# Reading a polar helix-and-loop surface with a nanobody

The site poses a mixed chemical problem: a helix face and a neighbouring loop that offer charge, polar groups and only scattered greasy patches. A binder has to cover the grease without stranding the charges. The target is a DUF4160 domain-containing protein from Alphaproteobacteria, and the binder is a nanobody. Complexes and binding effects alike are computed, not measured: each effect is judged from a predicted structure and how well its interface rates.

Target sequence: MAVRALYLLPEMKPMPTVAIVAGVRIIFYWNDHSPPHFHVEFAEHRGQVSLETLELMEGSLPAAKLAAIRLWASSRQKDLLECWNKARNNEHPGMVE

Starting nanobody: QVQLVESGGGLVQAGGSLRLSCAASGRTSDIRAVGWFRQAPGKERESVAAINWILGSTHYADSVKGRFTISRDNSKNTVYLQMNSLKPEDTAVYYCAASLIGLSRKPEAYDYWGQGTQVTVSS

Computed backbone of the complex, before any changes:
Amino acid sequence: MAVRALYLLPEMKPMPTVAIVAGVRIIFYWNDHSPPHFHVEFAEHRGQVSLETLELMEGSLPAAKLAAIRLWASSRQKDLLECWNKARNNEHPGMVE
Amino acid sequence: QVQLVESGGGLVQAGGSLRLSCAASGRTSDIRAVGWFRQAPGKERESVAAINWILGSTHYADSVKGRFTISRDNSKNTVYLQMNSLKPEDTAVYYCAASLIGLSRKPEAYDYWGQGTQVTVSS
């Protein structure tokens, strides 16, 4: 008899954080349907950053934090695209360093 | 420390084709996107096409979609703009630009610029 695991349902999983950069959490949402992007969280700020442009698409982030994220992401765009593809397929994206 | 050199401009009759080249040198590993811009006399510099250096995705201005194609030669650090079905309205100085961050339609997002190459389309 197979045991039902609490974590088999994708919508019950925590949103995967793939990195923390300058204190900002970098997150890929499950089954996200927009052009490839990731979410950023810092204090009260929430935002979405495009993988193609590394511009803030929605929300807000302090300018210095956004600059740090953009620089960090600019050398990791392939890794971040892989995270996007995994999270869209309900596969855990892992960590990015 | 990135240098960009455009070539391939010239005079062509309407309906004709040209291929522009943008050769990058220097710290080319720092490049994240390359864009083509153009500026006609008395007009603002406008985005024509751009390619993400890492992801390979592209943007085009609506006025050139279906006629122009941007591509990259990975072996030569060179970006091309194939311009087909040229119109007199395409007459401009064409500039190649490189961004250290990513794609943009905005000129201010580009860190390095070439000298420009003239394209003139006669009727």

Residues are numbered sequentially along each chain, not by an antibody scheme. The target's helices present R70, L71, S74, S75, Q77, K78 and L81; its loop presents L51, E52, T53, L54 and E55. In the starting model, binder R32 (CDR1) hydrogen-bonds to the backbone of S74, and N52 (CDR2) to that of E52. Binder I54 and L55 cover the helix side, while I101 and L103 in CDR3 lie against the loop.

## CDR1 and CDR2 against the helix

The first mutant combines L to H at position 55 (CDR2) with I to N at position 101 (CDR3). Predicted binding is far weaker, and the working design stays as it was. L55 had been packed against target L51, E52, Q77 and L81, and I101 against L54. The model places neither new side chain reliably, but swapping two greasy groups for polar ones probably gives up hydrophobic cover. The pair cannot be separated.

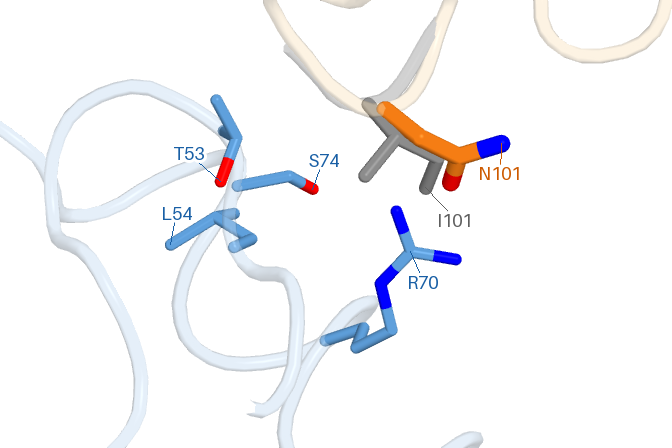
Close-up of I to N at position 101, laid onto the earlier design's pose, with the old side chain gray, the new one orange and target residues T53, L54, R70 and S74 blue. These views use one predicted model apiece and draw its polar contacts as dashes; some don't hold up in repeat predictions, and the text doesn't count them.

Next come R to Y at position 32 in CDR1 and S to Q at position 57 in CDR2. Together they are predicted to be very harmful, and neither is kept. R32 held the backbone of target S74, while S57 only grazed E52. Without a dependable pose for the replacements, the cause stays open; one possibility is that a rigid, uncharged ring suits position 32 less well than a flexible, charged chain.

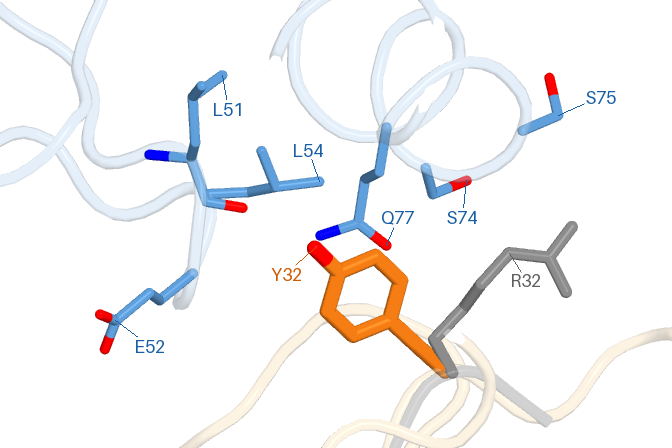
Close-up of R to Y at position 32, laid onto the earlier design's pose, near target residues E52, S74 and Q77.

Another CDR2 mutant pairs I to V at position 54 with S to R at position 57. Predicted binding is weaker, so the working design is unchanged. I54 rests on target Q77 and K78, and valine is a little smaller, which may cost some cover. Arginine near E52 might have been expected to help by charge, yet the pair shows no such benefit, and its new contacts are not modelled with confidence.

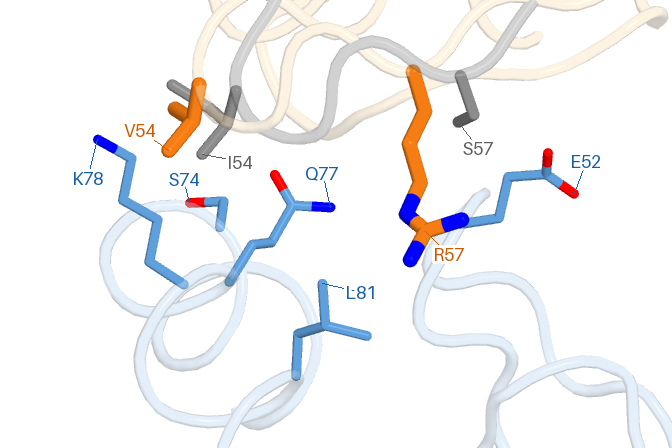
Close-up of I to V at position 54 and S to R at position 57, near target residues E52, Q77 and K78.

## The tip of CDR3

Here L to I at position 100 is joined by G to A at position 102. Predicted binding is far stronger, and both swaps enter the working design. Residue 100 makes only a slight approach to target S74 before and after. A102, however, now packs against T53 and L54, where glycine had no side chain to offer; that added methyl group may be part of the gain, though the pair was never split. The loop also resettles: I101 leaves L54 for R70 and L71, and L103 loses its backbone-to-backbone hydrogen bond with E52 but still packs there.

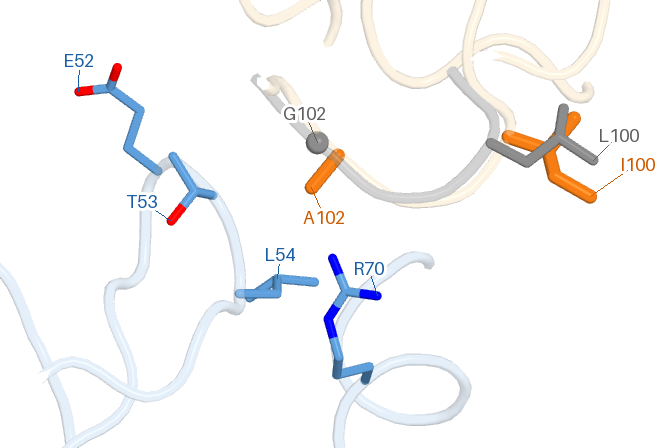
Close-up of L to I at position 100 and G to A at position 102, near target residues T53 and L54.

A single swap follows, I to V at position 101. It is predicted to be harmful, and isoleucine stays. Firm packing on target R70 and L71 gives way to light touches on L54, R70, S74 and Q77. Valine is still greasy but smaller, so the likely loss is reach.

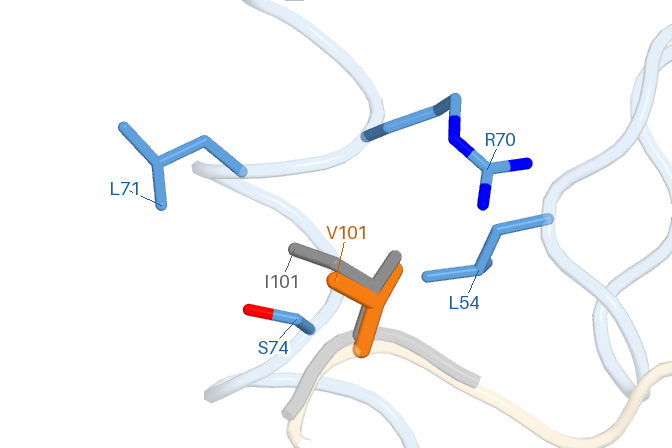
Close-up of I to V at position 101, near target residues L54, R70, L71 and S74.

The next mutant takes I to Y at position 101 and S to T at position 104. Predicted binding is much weaker, and the working design stands. I101 was packed on target R70 and L71, whereas S104 merely skimmed E55. The new arrangement cannot be trusted in detail; tyrosine's bulk may be hard to fit where isoleucine sat, but the threonine could also contribute.

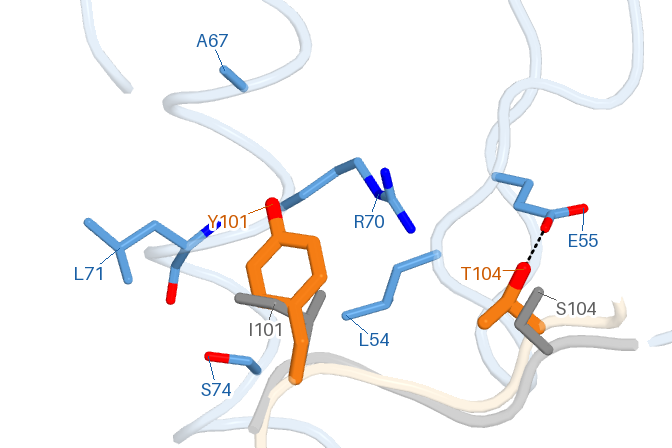
Close-up of I to Y at position 101 and S to T at position 104, near target residues E55, R70 and L71.

S to N at position 57 and L to Q at position 103 are then tried together. The pair is predicted to weaken binding and is dropped. N57 actually improves on serine's faint contact, hydrogen-bonding to target E52 and packing against it. Q103, by contrast, only brushes E52 and T53 where L103 had packed on E52. Losing that greasy contact may outweigh the gain at 57.

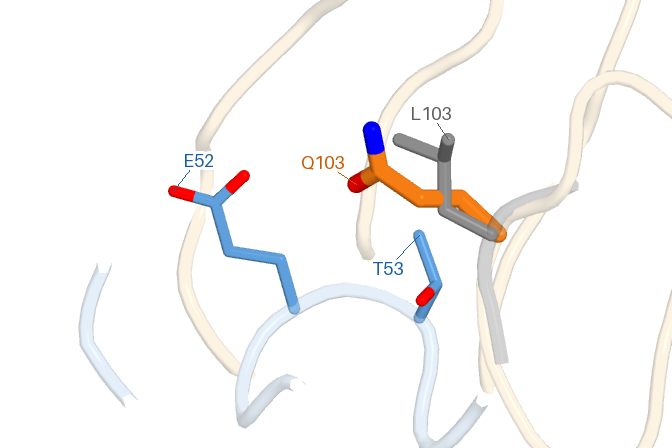
Close-up of L to Q at position 103, near target residues E52 and T53.

## CDR2 and its supporting positions

In CDR2, W to L at position 53 is tested alone. Predicted binding is stronger, and the swap is carried forward. Neither side chain has a steady contact with the target, so the effect must be indirect. In the new model S57 hydrogen-bonds to and packs on target E52, and the backbone of I101 hydrogen-bonds to Q77. Perhaps the smaller side chain lets the neighbouring loops settle better, but the contacts don't prove it.

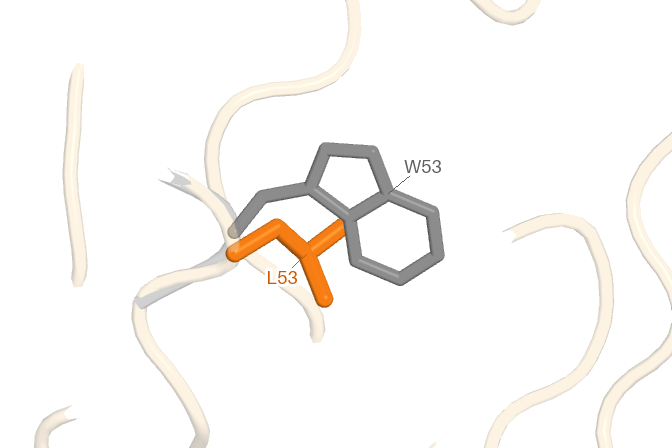
Close-up of W to L at position 53, with no target residue near enough to be drawn.

Now S to R at position 57 accompanies I to T at position 101. This mutant is predicted to bind far more weakly, and the working design keeps both original residues. S57 was engaged with target E52, and I101 with R70, L71, S74 and the Q77 hydrogen bond. No reliable new pose emerges. Threonine is smaller and more polar than isoleucine, a plausible part of the loss, but arginine's share is unknown.

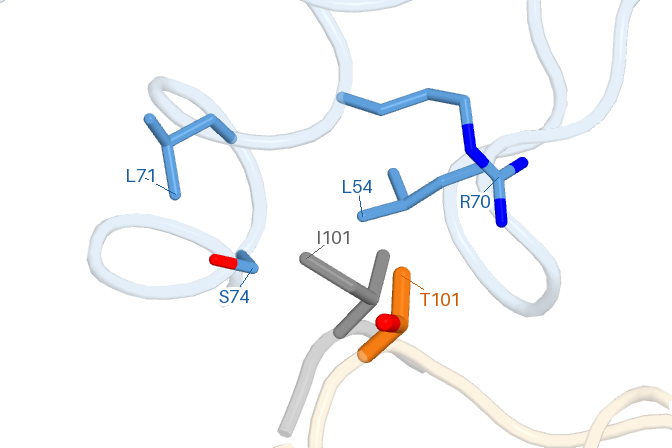
Close-up of I to T at position 101, near target residues L54, R70, L71 and S74.

L to W at position 55 is another single swap. It is predicted to be severely harmful, so leucine remains. L55 packs on target Q77 and L81. Tryptophan is greasy too, but much larger, and it probably does not fit the space; the model gives no secure placement for it.

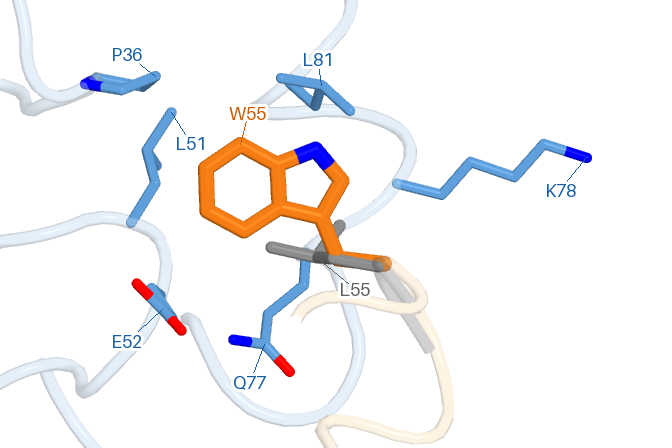
Close-up of L to W at position 55, near target residues L51, Q77 and L81.

## CDR1 and the base of CDR3

The next pair is R to K at position 32 and S to N at position 99. Predicted binding is stronger, and both swaps join the working design. K32 packs on target S74 but no longer hydrogen-bonds to its backbone, while residue 99 has no steady contact in either form. I101 additionally reaches L54. Lysine does preserve the positive charge, yet the contacts don't clearly explain the improvement or assign it to one swap.

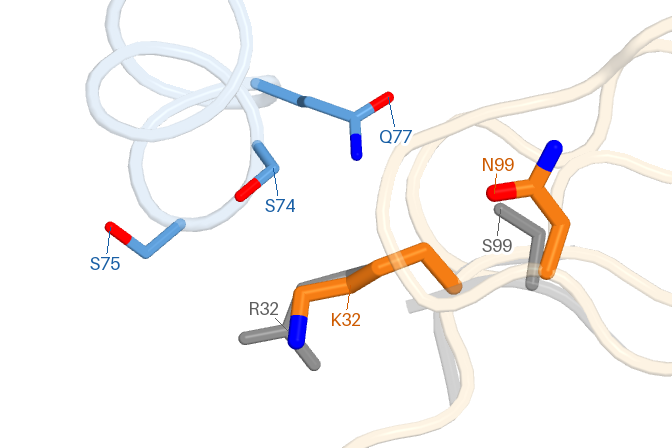
Close-up of R to K at position 32 and S to N at position 99, near target residues S74, S75 and Q77.

## CDR3 between helix and loop

I to S at position 101 comes alone. Predicted binding is far weaker, and the swap is rejected. The backbone hydrogen bond to target Q77 survives, but all the side-chain packing on L54, R70, L71 and S74 disappears, and S57 loses its hydrogen bond to E52. Serine is small and polar, so the missing greasy cover is the likeliest reason.

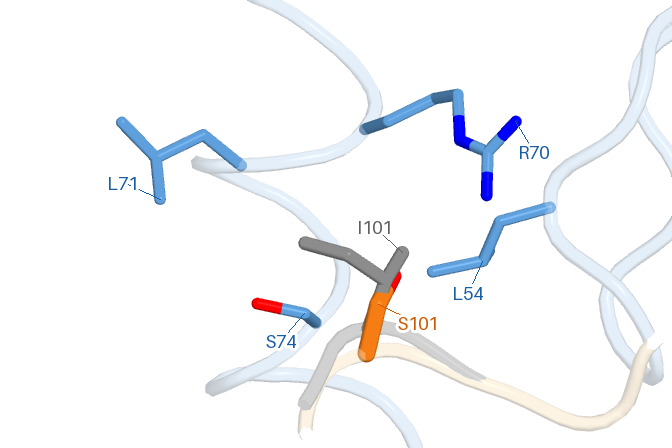
Close-up of I to S at position 101, near target residues L54, R70, L71 and S74.

A to R at position 102 is combined with L to Q at position 103. The combination is predicted to be strongly harmful, leaving the working design intact. A102 lies against target T53 and L54, and L103 against E52. Arginine is far larger than alanine and may crowd this spot, but the pose is uncertain and the glutamine may share the blame.

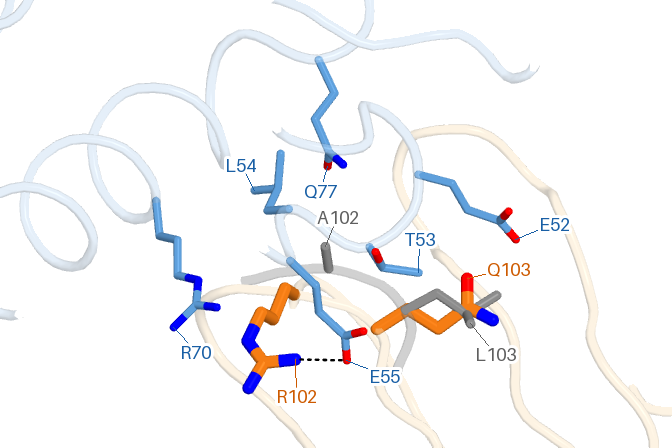
Close-up of A to R at position 102 and L to Q at position 103, near target residues E52, T53 and L54.

S to E at position 57 and I to R at position 101 bring in two charges. Predicted binding drops sharply, and neither is adopted. S57 hydrogen-bonds to target E52, and I101 packs beside R70. Each swap sets like charge near like charge, a probable source of repulsion, although the model does not settle where the new side chains go.

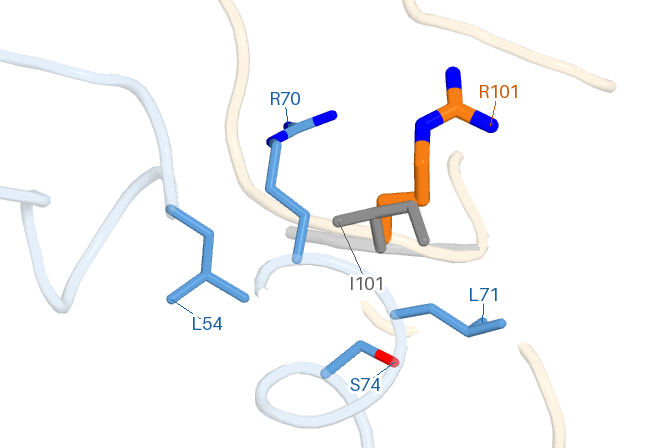
Close-up of I to R at position 101, laid onto the earlier design's pose, near target residues L54, R70, L71 and S74.

Another mutant has I to T at position 101 and S to G at position 104. Predicted binding is weaker, and the working design is retained. T101 keeps its backbone hydrogen bond to target Q77 and packs on R70 and S74, but gives up L54 and L71. G104, lacking a side chain, only grazes E55, to which S104 had hydrogen-bonded. L103 regains its backbone-to-backbone hydrogen bond with E52, evidently without making up for these losses.

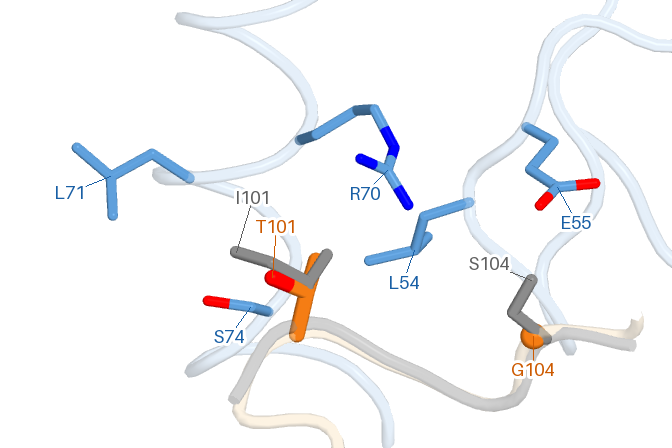
Close-up of I to T at position 101 and S to G at position 104, near target residues L54, E55, R70 and L71.

I to L at position 54 and I to F at position 101 keep both positions greasy. Even so, predicted binding is far weaker, and both isoleucines stay. I54 packs on target Q77 and K78; I101 spans L54, R70, L71 and S74. With no firm pose for the replacements, shape is the best guess: phenylalanine is bulkier, and leucine branches differently.

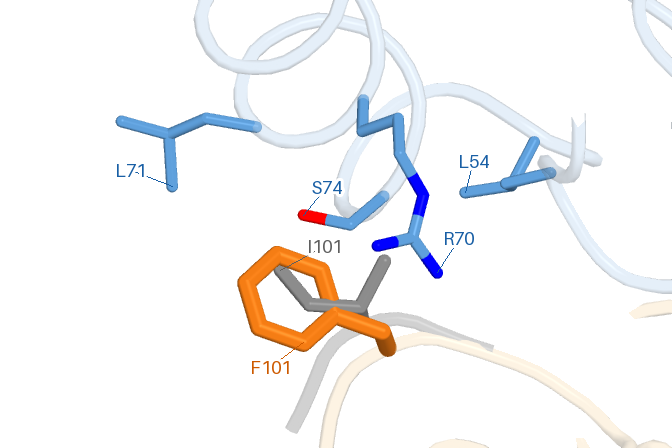
Close-up of I to F at position 101, near target residues L54, R70, L71 and S74.

## The assembled interface

The best design overall is the working design that carries K32, L53, N99, I100 and A102. Its predicted binding is far stronger than the starting nanobody's, though confidence in the modelled interface is only moderate.

Best design: QVQLVESGGGLVQAGGSLRLSCAASGRTSDIKAVGWFRQAPGKERESVAAINLILGSTHYADSVKGRFTISRDNSKNTVYLQMNSLKPEDTAVYYCAANIIALSRKPEAYDYWGQGTQVTVSS

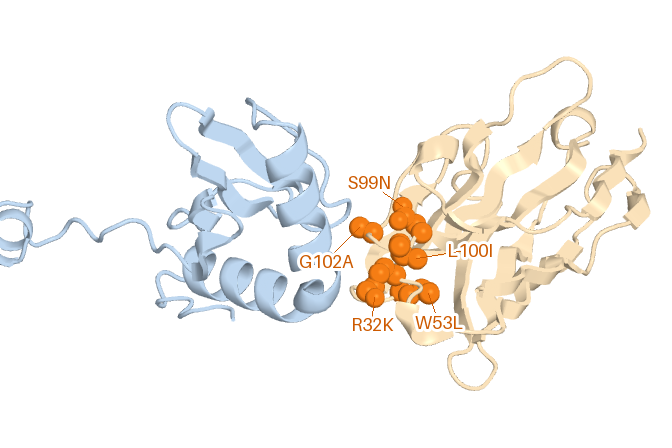
The whole final complex, with the target pale blue, the binder pale orange and the side chains that differ from the start shown as orange spheres.

## What this target wants from a binder

The predictions favor isoleucine at binder position 101, bridging target L54 and the helix residues R70, L71 and S74. Every replacement tried there is predicted to be harmful, and valine and serine are so on their own: smaller, more polar, charged and bulky aromatic side chains are all poor bets.

Position 55 favors leucine against Q77 and L81; tryptophan fails alone, histidine only in company. Position 54 seems to want isoleucine on Q77 and K78, and position 103 leucine on E52, but their alternatives were always tested with other swaps. Position 102 appears to suit a small alanine against T53 and L54, with the same caution.

Near the acidic residues, short polar groups look suitable: S57 for E52 and S104 for E55, though neither was isolated. N52, never varied, hydrogen-bonds to the backbone of E52 and to Q77. At position 32, lysine beside S74 belongs to a favorable pair. Position 53 adds a different lesson: leucine is predicted to beat tryptophan there without steadily touching the target, so residues behind the interface deserve attention too.